Mutating a nanobody against NifQ

The target was nitrogen fixation protein NifQ from Pseudomonadota, possibly a single domain of it: MSSTAPISDSVTSCHCRLIGAAAHRNDAVESVLARIIASWAYGQSVLPEWLGLGELEFHRMLHHHFPIIQPQSLLGYDHAPMCENNEEMDDLRKLLLNNRSQRSRSEHWLVEILIYGCLGKDHLWQDLGLWSRPDLSKLMADHFTPLYELNSKNMKWKKFLYKRLCETEGIYTCRAPSCEACADYSVCFGPED

The starting nanobody, numbered sequentially rather than by an antibody scheme, was: QVQLVESGGGLVQAGGSLRLSCAASGSILAFYSVGWYRQAPGKQRELVAAIDIILDLEYADSVKGRFTLSRDNAKNTVYLQMNSLKPEDTAVYYCNVERGKRYWGQGTQVTVSS

Co-folded model of the target and the binder:
Amino acid sequence: MSSTAPISDSVTSCHCRLIGAAAHRNDAVESVLARIIASWAYGQSVLPEWLGLGELEFHRMLHHHFPIIQPQSLLGYDHAPMCENNEEMDDLRKLLLNNRSQRSRSEHWLVEILIYGCLGKDHLWQDLGLWSRPDLSKLMADHFTPLYELNSKNMKWKKFLYKRLCETEGIYTCRAPSCEACADYSVCFGPED
Amino acid sequence: QVQLVESGGGLVQAGGSLRLSCAASGSILAFYSVGWYRQAPGKQRELVAAIDIILDLEYADSVKGRFTLSRDNAKNTVYLQMNSLKPEDTAVYYCNVERGKRYWGQGTQVTVSS
Repeated sequence: MSSTAPISDSVTSCHCRLIGAAAHRNDAVESVLARIIASWAYGQSVLPEWLGLGELEFHRMLHHHFPIIQPQSLLGYDHAPMCENNEEMDDLRKLLLNNRSQRSRSEHWLVEILIYGCLGKDHLWQDLGLWSRPDLSKLMADHFTPLYELNSKNMKWKKFLYKRLCETEGIYTCRAPSCEACADYSVCFGPED
Repeated sequence: QVQLVESGGGLVQAGGSLRLSCAASGSILAFYSVGWYRQAPGKQRELVAAIDIILDLEYADSVKGRFTLSRDNAKNTVYLQMNSLKPEDTAVYYCNVERGKRYWGQGTQVTVSS
């Protein structure tokens, strides 16, 4: 039902600092990254340590987009460790990479972040720490335009992405991206409902 | 799990060339940050060349203009072309791939004689 979330003063302040530190004024990818990073820094998403990029790529992303930000100002929250890459994540990665708008090479970092958001159990925009569903719609329209146009019925994004994976030859399971490999989802484990 | 196999090392005279190969299995190499590191006896392992996940290339200053990192996605293989080799390039060369976790090959010896 809700397409928005309350945003704390800490997150808003962090977002303002990130926007003020942006390397490329009016860059669509920096705008969406600033919201994701601000929420993540204060534990308001499911994204793991380093946004799921790993320490090296996280610092490269910060240097590229927000070069004057002090990284330690973002690292106070104790995030869960990154899970190990698996075949399901590689399938999703291939789908997203093949459907990039190619407006920014930073879309490669967005792909990784989106994958870890898809492992969460809630709506994708909430699990990414975005502030509303329209924020996610704009991210997809700007950076994954072919997928945005295909989701013409405004299906929930995790469900849509998983449906696309099932439609791709070589994908053998029709699991929602929010269903973990060892998840307690009855469809995934096959015991009685 | 990613498994990496390096090849192409050997003995070469100063000024010569070698091409190192790193073939990957168990995952799609194009989805990883990939690189080459080297370790000379008694020294720490150091970066030689890398391509990050946004496809930016990085080279150590000591090899710029002489070494070229490339990738063949169809063969799931990454290469290091090493030209104008110097005795200081003598080391064990390791292929590395990374997405969160780092994976290393067994290494291949490069020896440059003066």

All structures and effects on binding here were computed, not measured, with each verdict resting on how a structure predictor scored the interface.

Round 1 tried I28N/I53H/I54Y, which was far inferior to the starting design by the score. In the binder's CDR2 loop, Ile53 had rested against target Glu57 and Trp109, and Ile54 against target Arg105 and Trp109, both adding backbone hydrogen bonds. Binder Ile28 had no consistent partner. The variant could not be placed reliably, leaving the cause unclear.

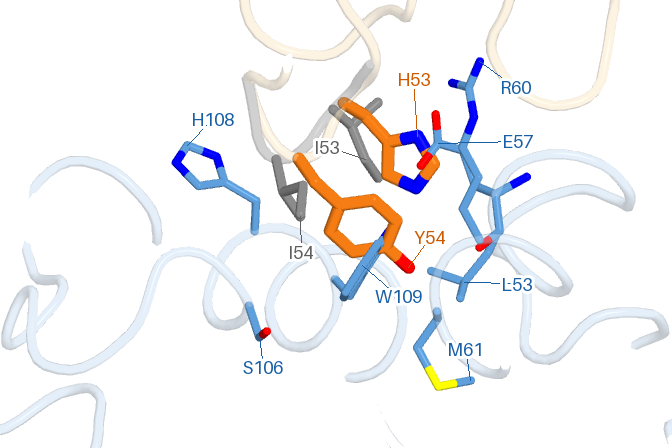
I53H and I54Y overlaid on the earlier pose near target Glu57, His108 and Trp109, with old side chains gray, new ones orange and target residues blue. Dashes in these pictures mark polar contacts in a single prediction; only those that persist from model to model count as bonds in the text.

In round 2, I54K/R99N proved far inferior. Binder Arg99, in CDR3, had formed a salt bridge with target Glu112, which neutral asparagine cannot do. A lysine at binder position 54 may also have been repelled by target Arg105, though no dependable pose emerged to check either idea.

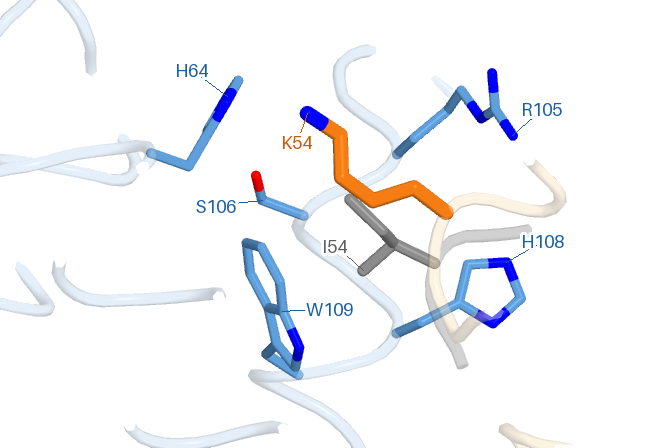
I54K beside target Arg105 and Trp109.

Round 3 combined S33G/D52N/I53Y, and the score rated it far inferior. Binder Ser33 and Asp52 had sat near target Glu57 and Arg60. Tyrosine may have been too bulky for Ile53's place beside target Trp109, but the complex was again too uncertain to interpret.

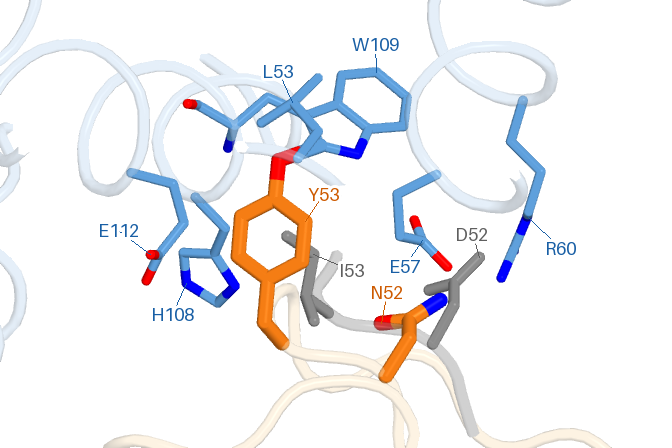
D52N and I53Y among target Glu57, Arg60 and Trp109.

Round 4 made the single mutation I53L, which was far superior by the score and became the incumbent. The leucine still lay against target Glu57 and Trp109 and kept the backbone hydrogen bond to Glu57, while the one to target His108 disappeared. Moving the side chain's branch one carbon outward perhaps eased the fit, but the contacts do not explain so large a gain.

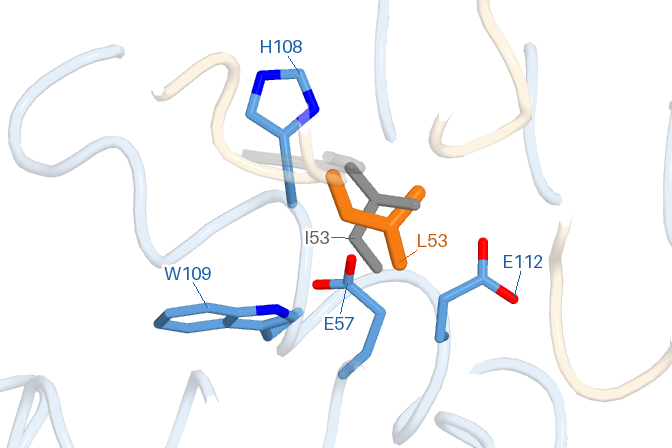
I53L with target Glu57, His108, Trp109 and Glu112.

I54E/R99A, in round 5, came out far inferior to the new incumbent. It put a charge where binder Ile54 had met target Trp109, and removed binder Arg99, which now bonded to target Asn85 and Asp90. Either change could have hurt, and the prediction offered no trustworthy arrangement.

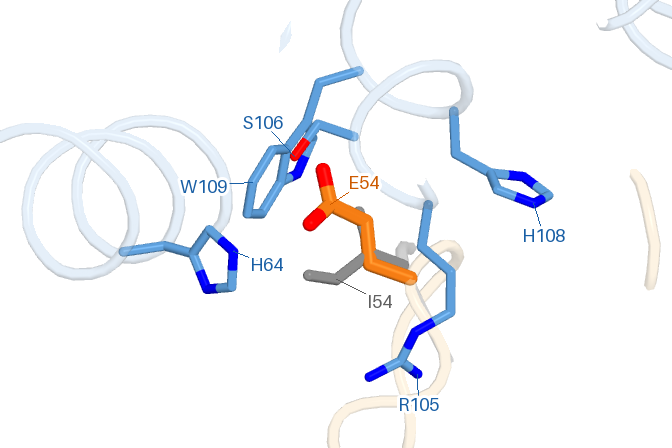
I54E overlaid on the earlier pose, near target Arg105 and Trp109.

Round 6 brought D52G/I54Y, an inferior pair by the score. Binder Gly52 only grazed target Glu57 and Arg60. Binder Tyr54 reached further than isoleucine, touching target Ser106 and hydrogen bonding to target His64, but gave up the backbone bond to target Arg105. Binder Glu98 also came away from target Leu56, so the losses may have outweighed the added reach.

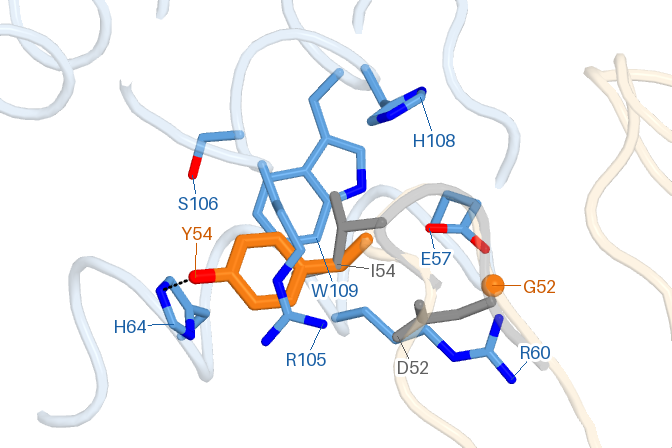
D52G and I54Y with target Glu57, Arg60, His64 and Arg105.

With F31Q, round 7 produced a far inferior design. Phe31, in the binder's CDR1, had nestled against target Asp90, Arg93, Lys94 and Leu97, whereas glutamine merely brushed Arg93. The ring probably covered the leucine and the nonpolar stems of the charged residues better than a polar amide could.

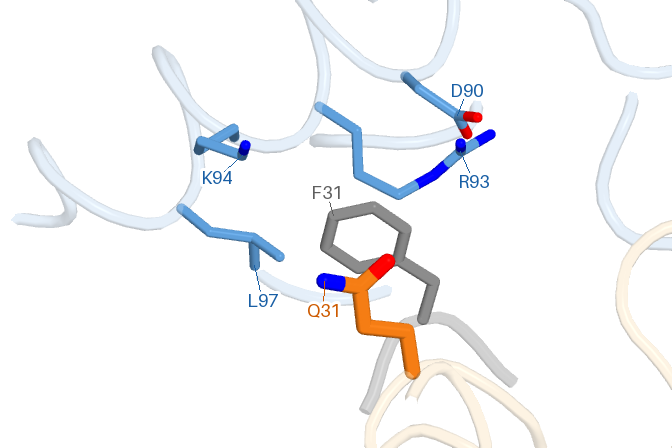
F31Q facing target Asp90, Arg93, Lys94 and Leu97.

Round 8 tested D52G/R102K, which was superior by the score and was carried forward. Glycine removed a binder acid from beside target Glu57, plausibly relieving repulsion. Binder Arg102 had skimmed target Leu56, and the lysine found no lasting partner. Elsewhere, binder Ser33 gained a hydrogen bond to target Arg60 and binder Arg99 regained its bridge to target Glu112, while binder Asp56 lost one to target Arg105. Neither mutation was tested alone.

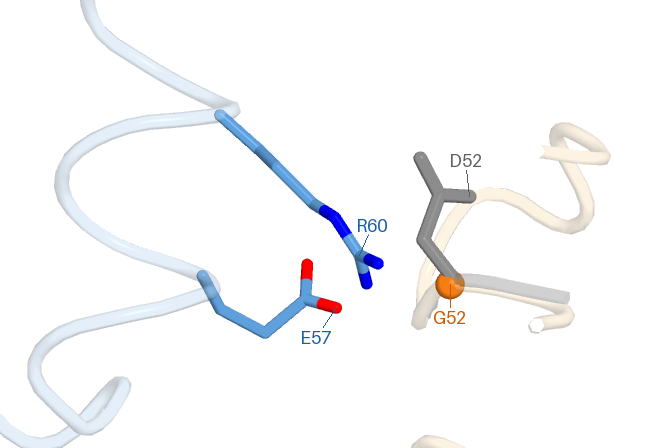
D52G next to target Glu57 and Arg60.

In round 9, Y32N/I54L/G100A was superior and took over as incumbent. Binder Tyr32 had hardly reached target Asn85, but Asn32 hydrogen bonded to the backbone of the target's Leu53. Binder Leu54 stayed against target Arg105 and Trp109, and Ala100 settled onto target Met82 and Glu84, where glycine had made little contact. Binder Glu98 engaged target Gly54 and Glu55, and the binder's own Leu53 reached target Glu112, while binder Phe31 left target Asp90, Arg93 and Lys94. The gain may reflect this broader shift in grip, and belongs to the three mutations jointly.

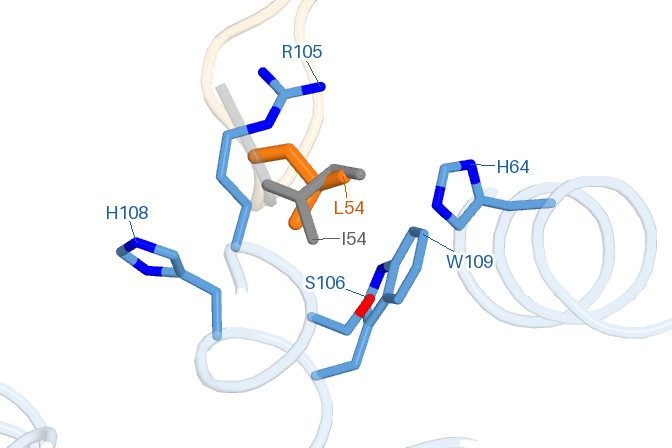
I54L beside target Arg105 and Trp109.

The score judged round 10's L53F/E58Y far inferior. Binder Phe53 touched target His108, Trp109 and Glu112 but lost leucine's hold on target Glu57, backbone bond included. Binder Tyr58 could not replace Glu58's salt bridge with target Arg60. Both losses could have mattered.

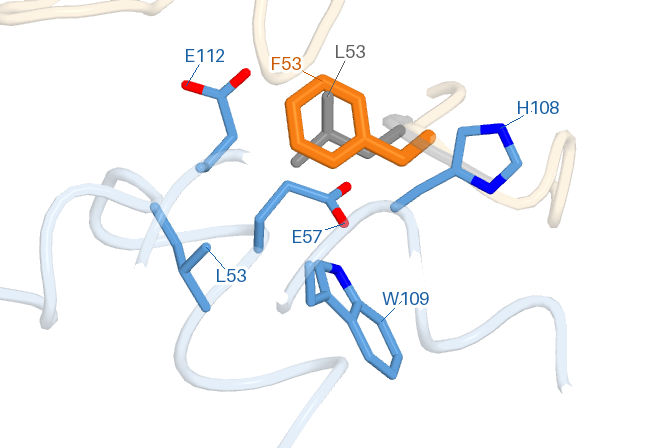
Binder mutation L53F among target Glu57, His108, Trp109 and Glu112.

Round 11 paired G52V/E98N and was far inferior. Binder Glu98 had hydrogen bonded to the backbone of target Glu55 and Leu56, which the shorter asparagine might not reach. Valine at binder position 52 might have crowded target Glu57 and Arg60. Without a credible pose, both remain guesses.

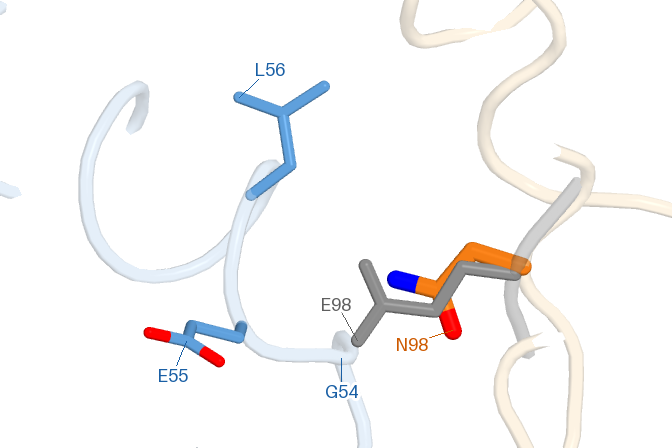
E98N overlaid on the earlier pose, by target Gly54, Glu55 and Leu56.

L54Y/E98Q/K102R followed in round 12, far inferior by the score. Binder Tyr54 again reached target His64, but CDR3 let go of target Glu55: Gln98 lost the glutamate's backbone bonds, and Arg102 lacked the salt bridge that Lys102 had formed by then. Backbone amides at the start of a helix often favor an acidic partner, which may be why glutamine was a poor substitute.

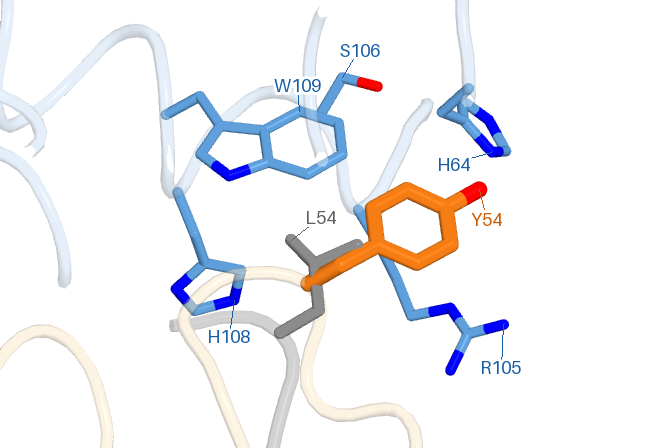
L54Y with target His64, Arg105, Ser106 and Trp109.

Round 13 introduced N32E/S33R/E58G, and the result was far inferior. Binder Arg33 formed a salt bridge with target Glu57, and binder Phe31 returned to its old patch. However, Glu32 lost the bond to the target's Leu53 backbone, Gly58 abandoned target Arg60, and binder Glu98 drew back from target Gly54 and Glu55.

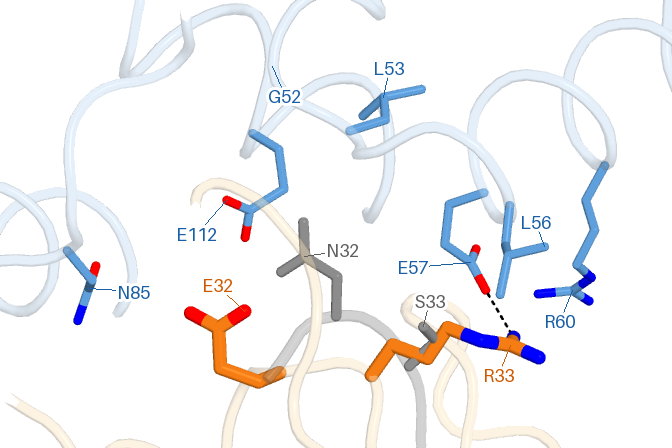
N32E and S33R near target Leu53, Glu57, Arg60 and Asn85.

Round 14 took S33R alone, which was also far inferior. Serine had only skimmed target Leu56 and Glu57, and arginine engaged both. Yet binder Glu58 lost its bridge to target Arg60, and binder Glu98 its bond to target Glu55. The long side chain seems to have made its contacts at its neighbors' expense.

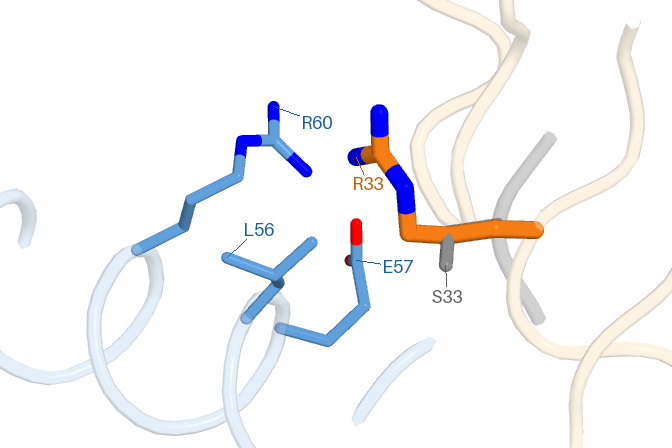
S33R with target Leu56, Glu57 and Arg60.

In round 15, L54Y/E58D/R99G was about level by the score, so the incumbent stayed. Binder Tyr54 bonded to target His64, and Asp58 preserved the bridge to target Arg60. Binder Gly99 gave up a hydrogen bond to target Asn85 but also removed a positive charge near target Arg93, while binder Lys101 lost its bridge to target Glu84. Gains and losses may have canceled, and evidently neither adding Tyr54 nor removing Arg99 always spoiled a design.

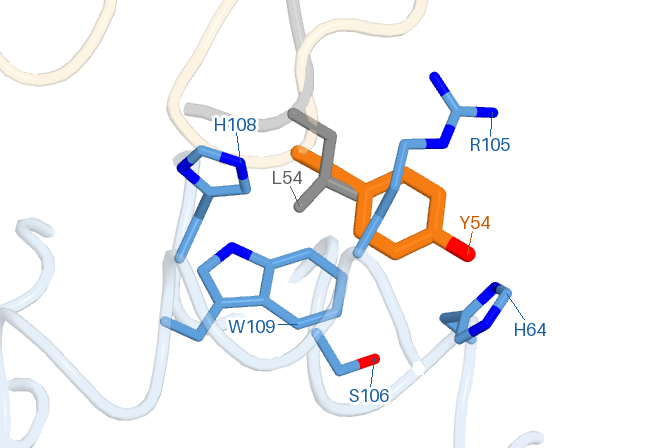
L54Y near target His64, Arg105 and Trp109.

Round 16's mutation, A50Q, was far inferior. Glutamine pressed against target Leu56, which alanine had scarcely met, but binder Leu54 parted from target Arg105 and binder Glu98 from target Gly54 and Glu55. The extra bulk probably propped the surfaces apart.

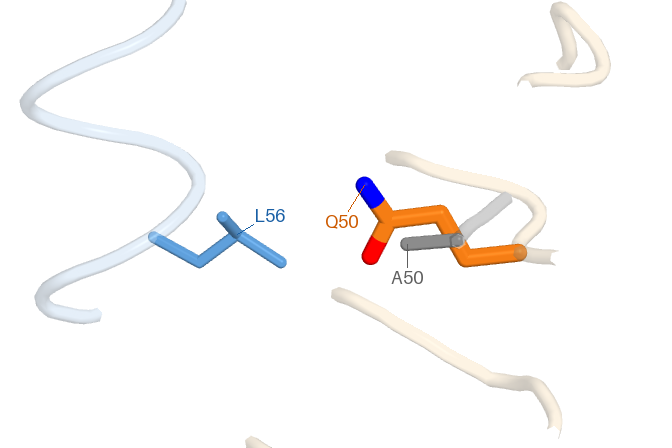
A50Q beside target Leu56.

Round 17 tried S33I/K101H, which the score placed as far inferior. Binder Ile33 leaned on target Leu56 and Glu57, and His101 traded lysine's salt bridge with target Glu84 for a hydrogen bond. Binder Glu98 again lost its hold on target Gly54 and Glu55, suggesting crowding at position 33, although the histidine may have contributed.

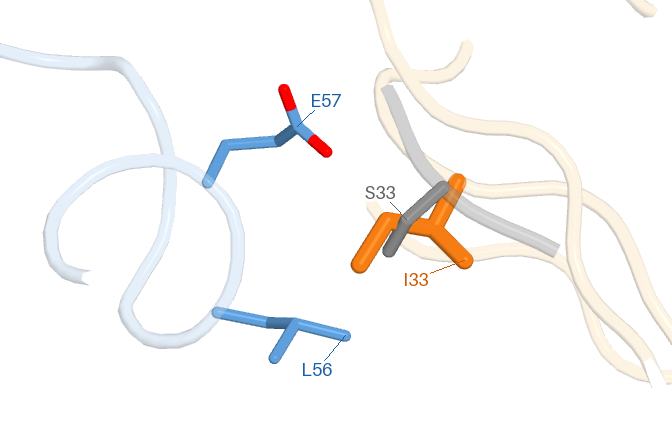
S33I against target Leu56 and Glu57.

The best design overall was the round 9 incumbent, carrying Y32N/D52G/I53L/I54L/G100A/R102K. It was far superior to the start by the score, with a confidently predicted interface.

Its sequence was: QVQLVESGGGLVQAGGSLRLSCAASGSILAFNSVGWYRQAPGKQRELVAAIGLLLDLEYADSVKGRFTLSRDNAKNTVYLQMNSLKPEDTAVYYCNVERAKKYWGQGTQVTVSS

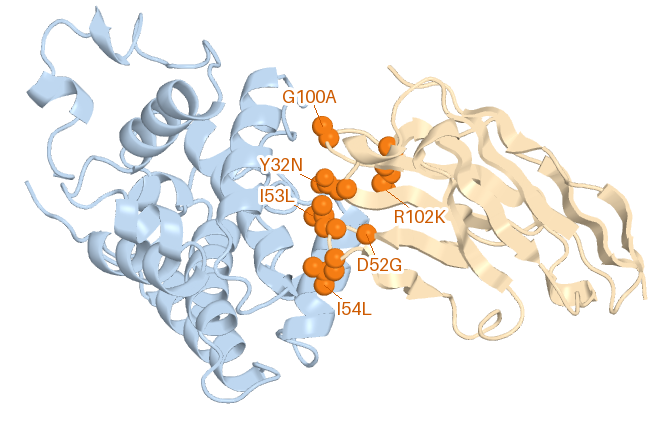
The final complex, with the target pale blue, the binder pale orange and side chains that differ from the start as orange spheres.

Against NifQ, the predictions favored aliphatic side chains at binder positions 53 and 54, next to target Trp109, with the clearest evidence for Leu53. They also favored an acid at binder position 58, joining Asp56 opposite target Arg60. In CDR3, the preferred design used Glu98 to hold the backbone of target Glu55 and Leu56, Ala100 to cover target Met82, and Lys101 and Lys102 to pair with target Glu84 and Glu55. Binder Asn32 added a bond to the target backbone, and Phe31 mattered at least before the grip shifted. Many of these preferences came from grouped mutations and are therefore tentative.

The predictions also favored small residues at binder positions 33, 50 and 52, facing target Leu56, Glu57 and Arg60. They went against variants with bulk there, an aromatic ring at binder position 53 or a charge at 54, and against those that gained new contacts while dislodging binder Glu98.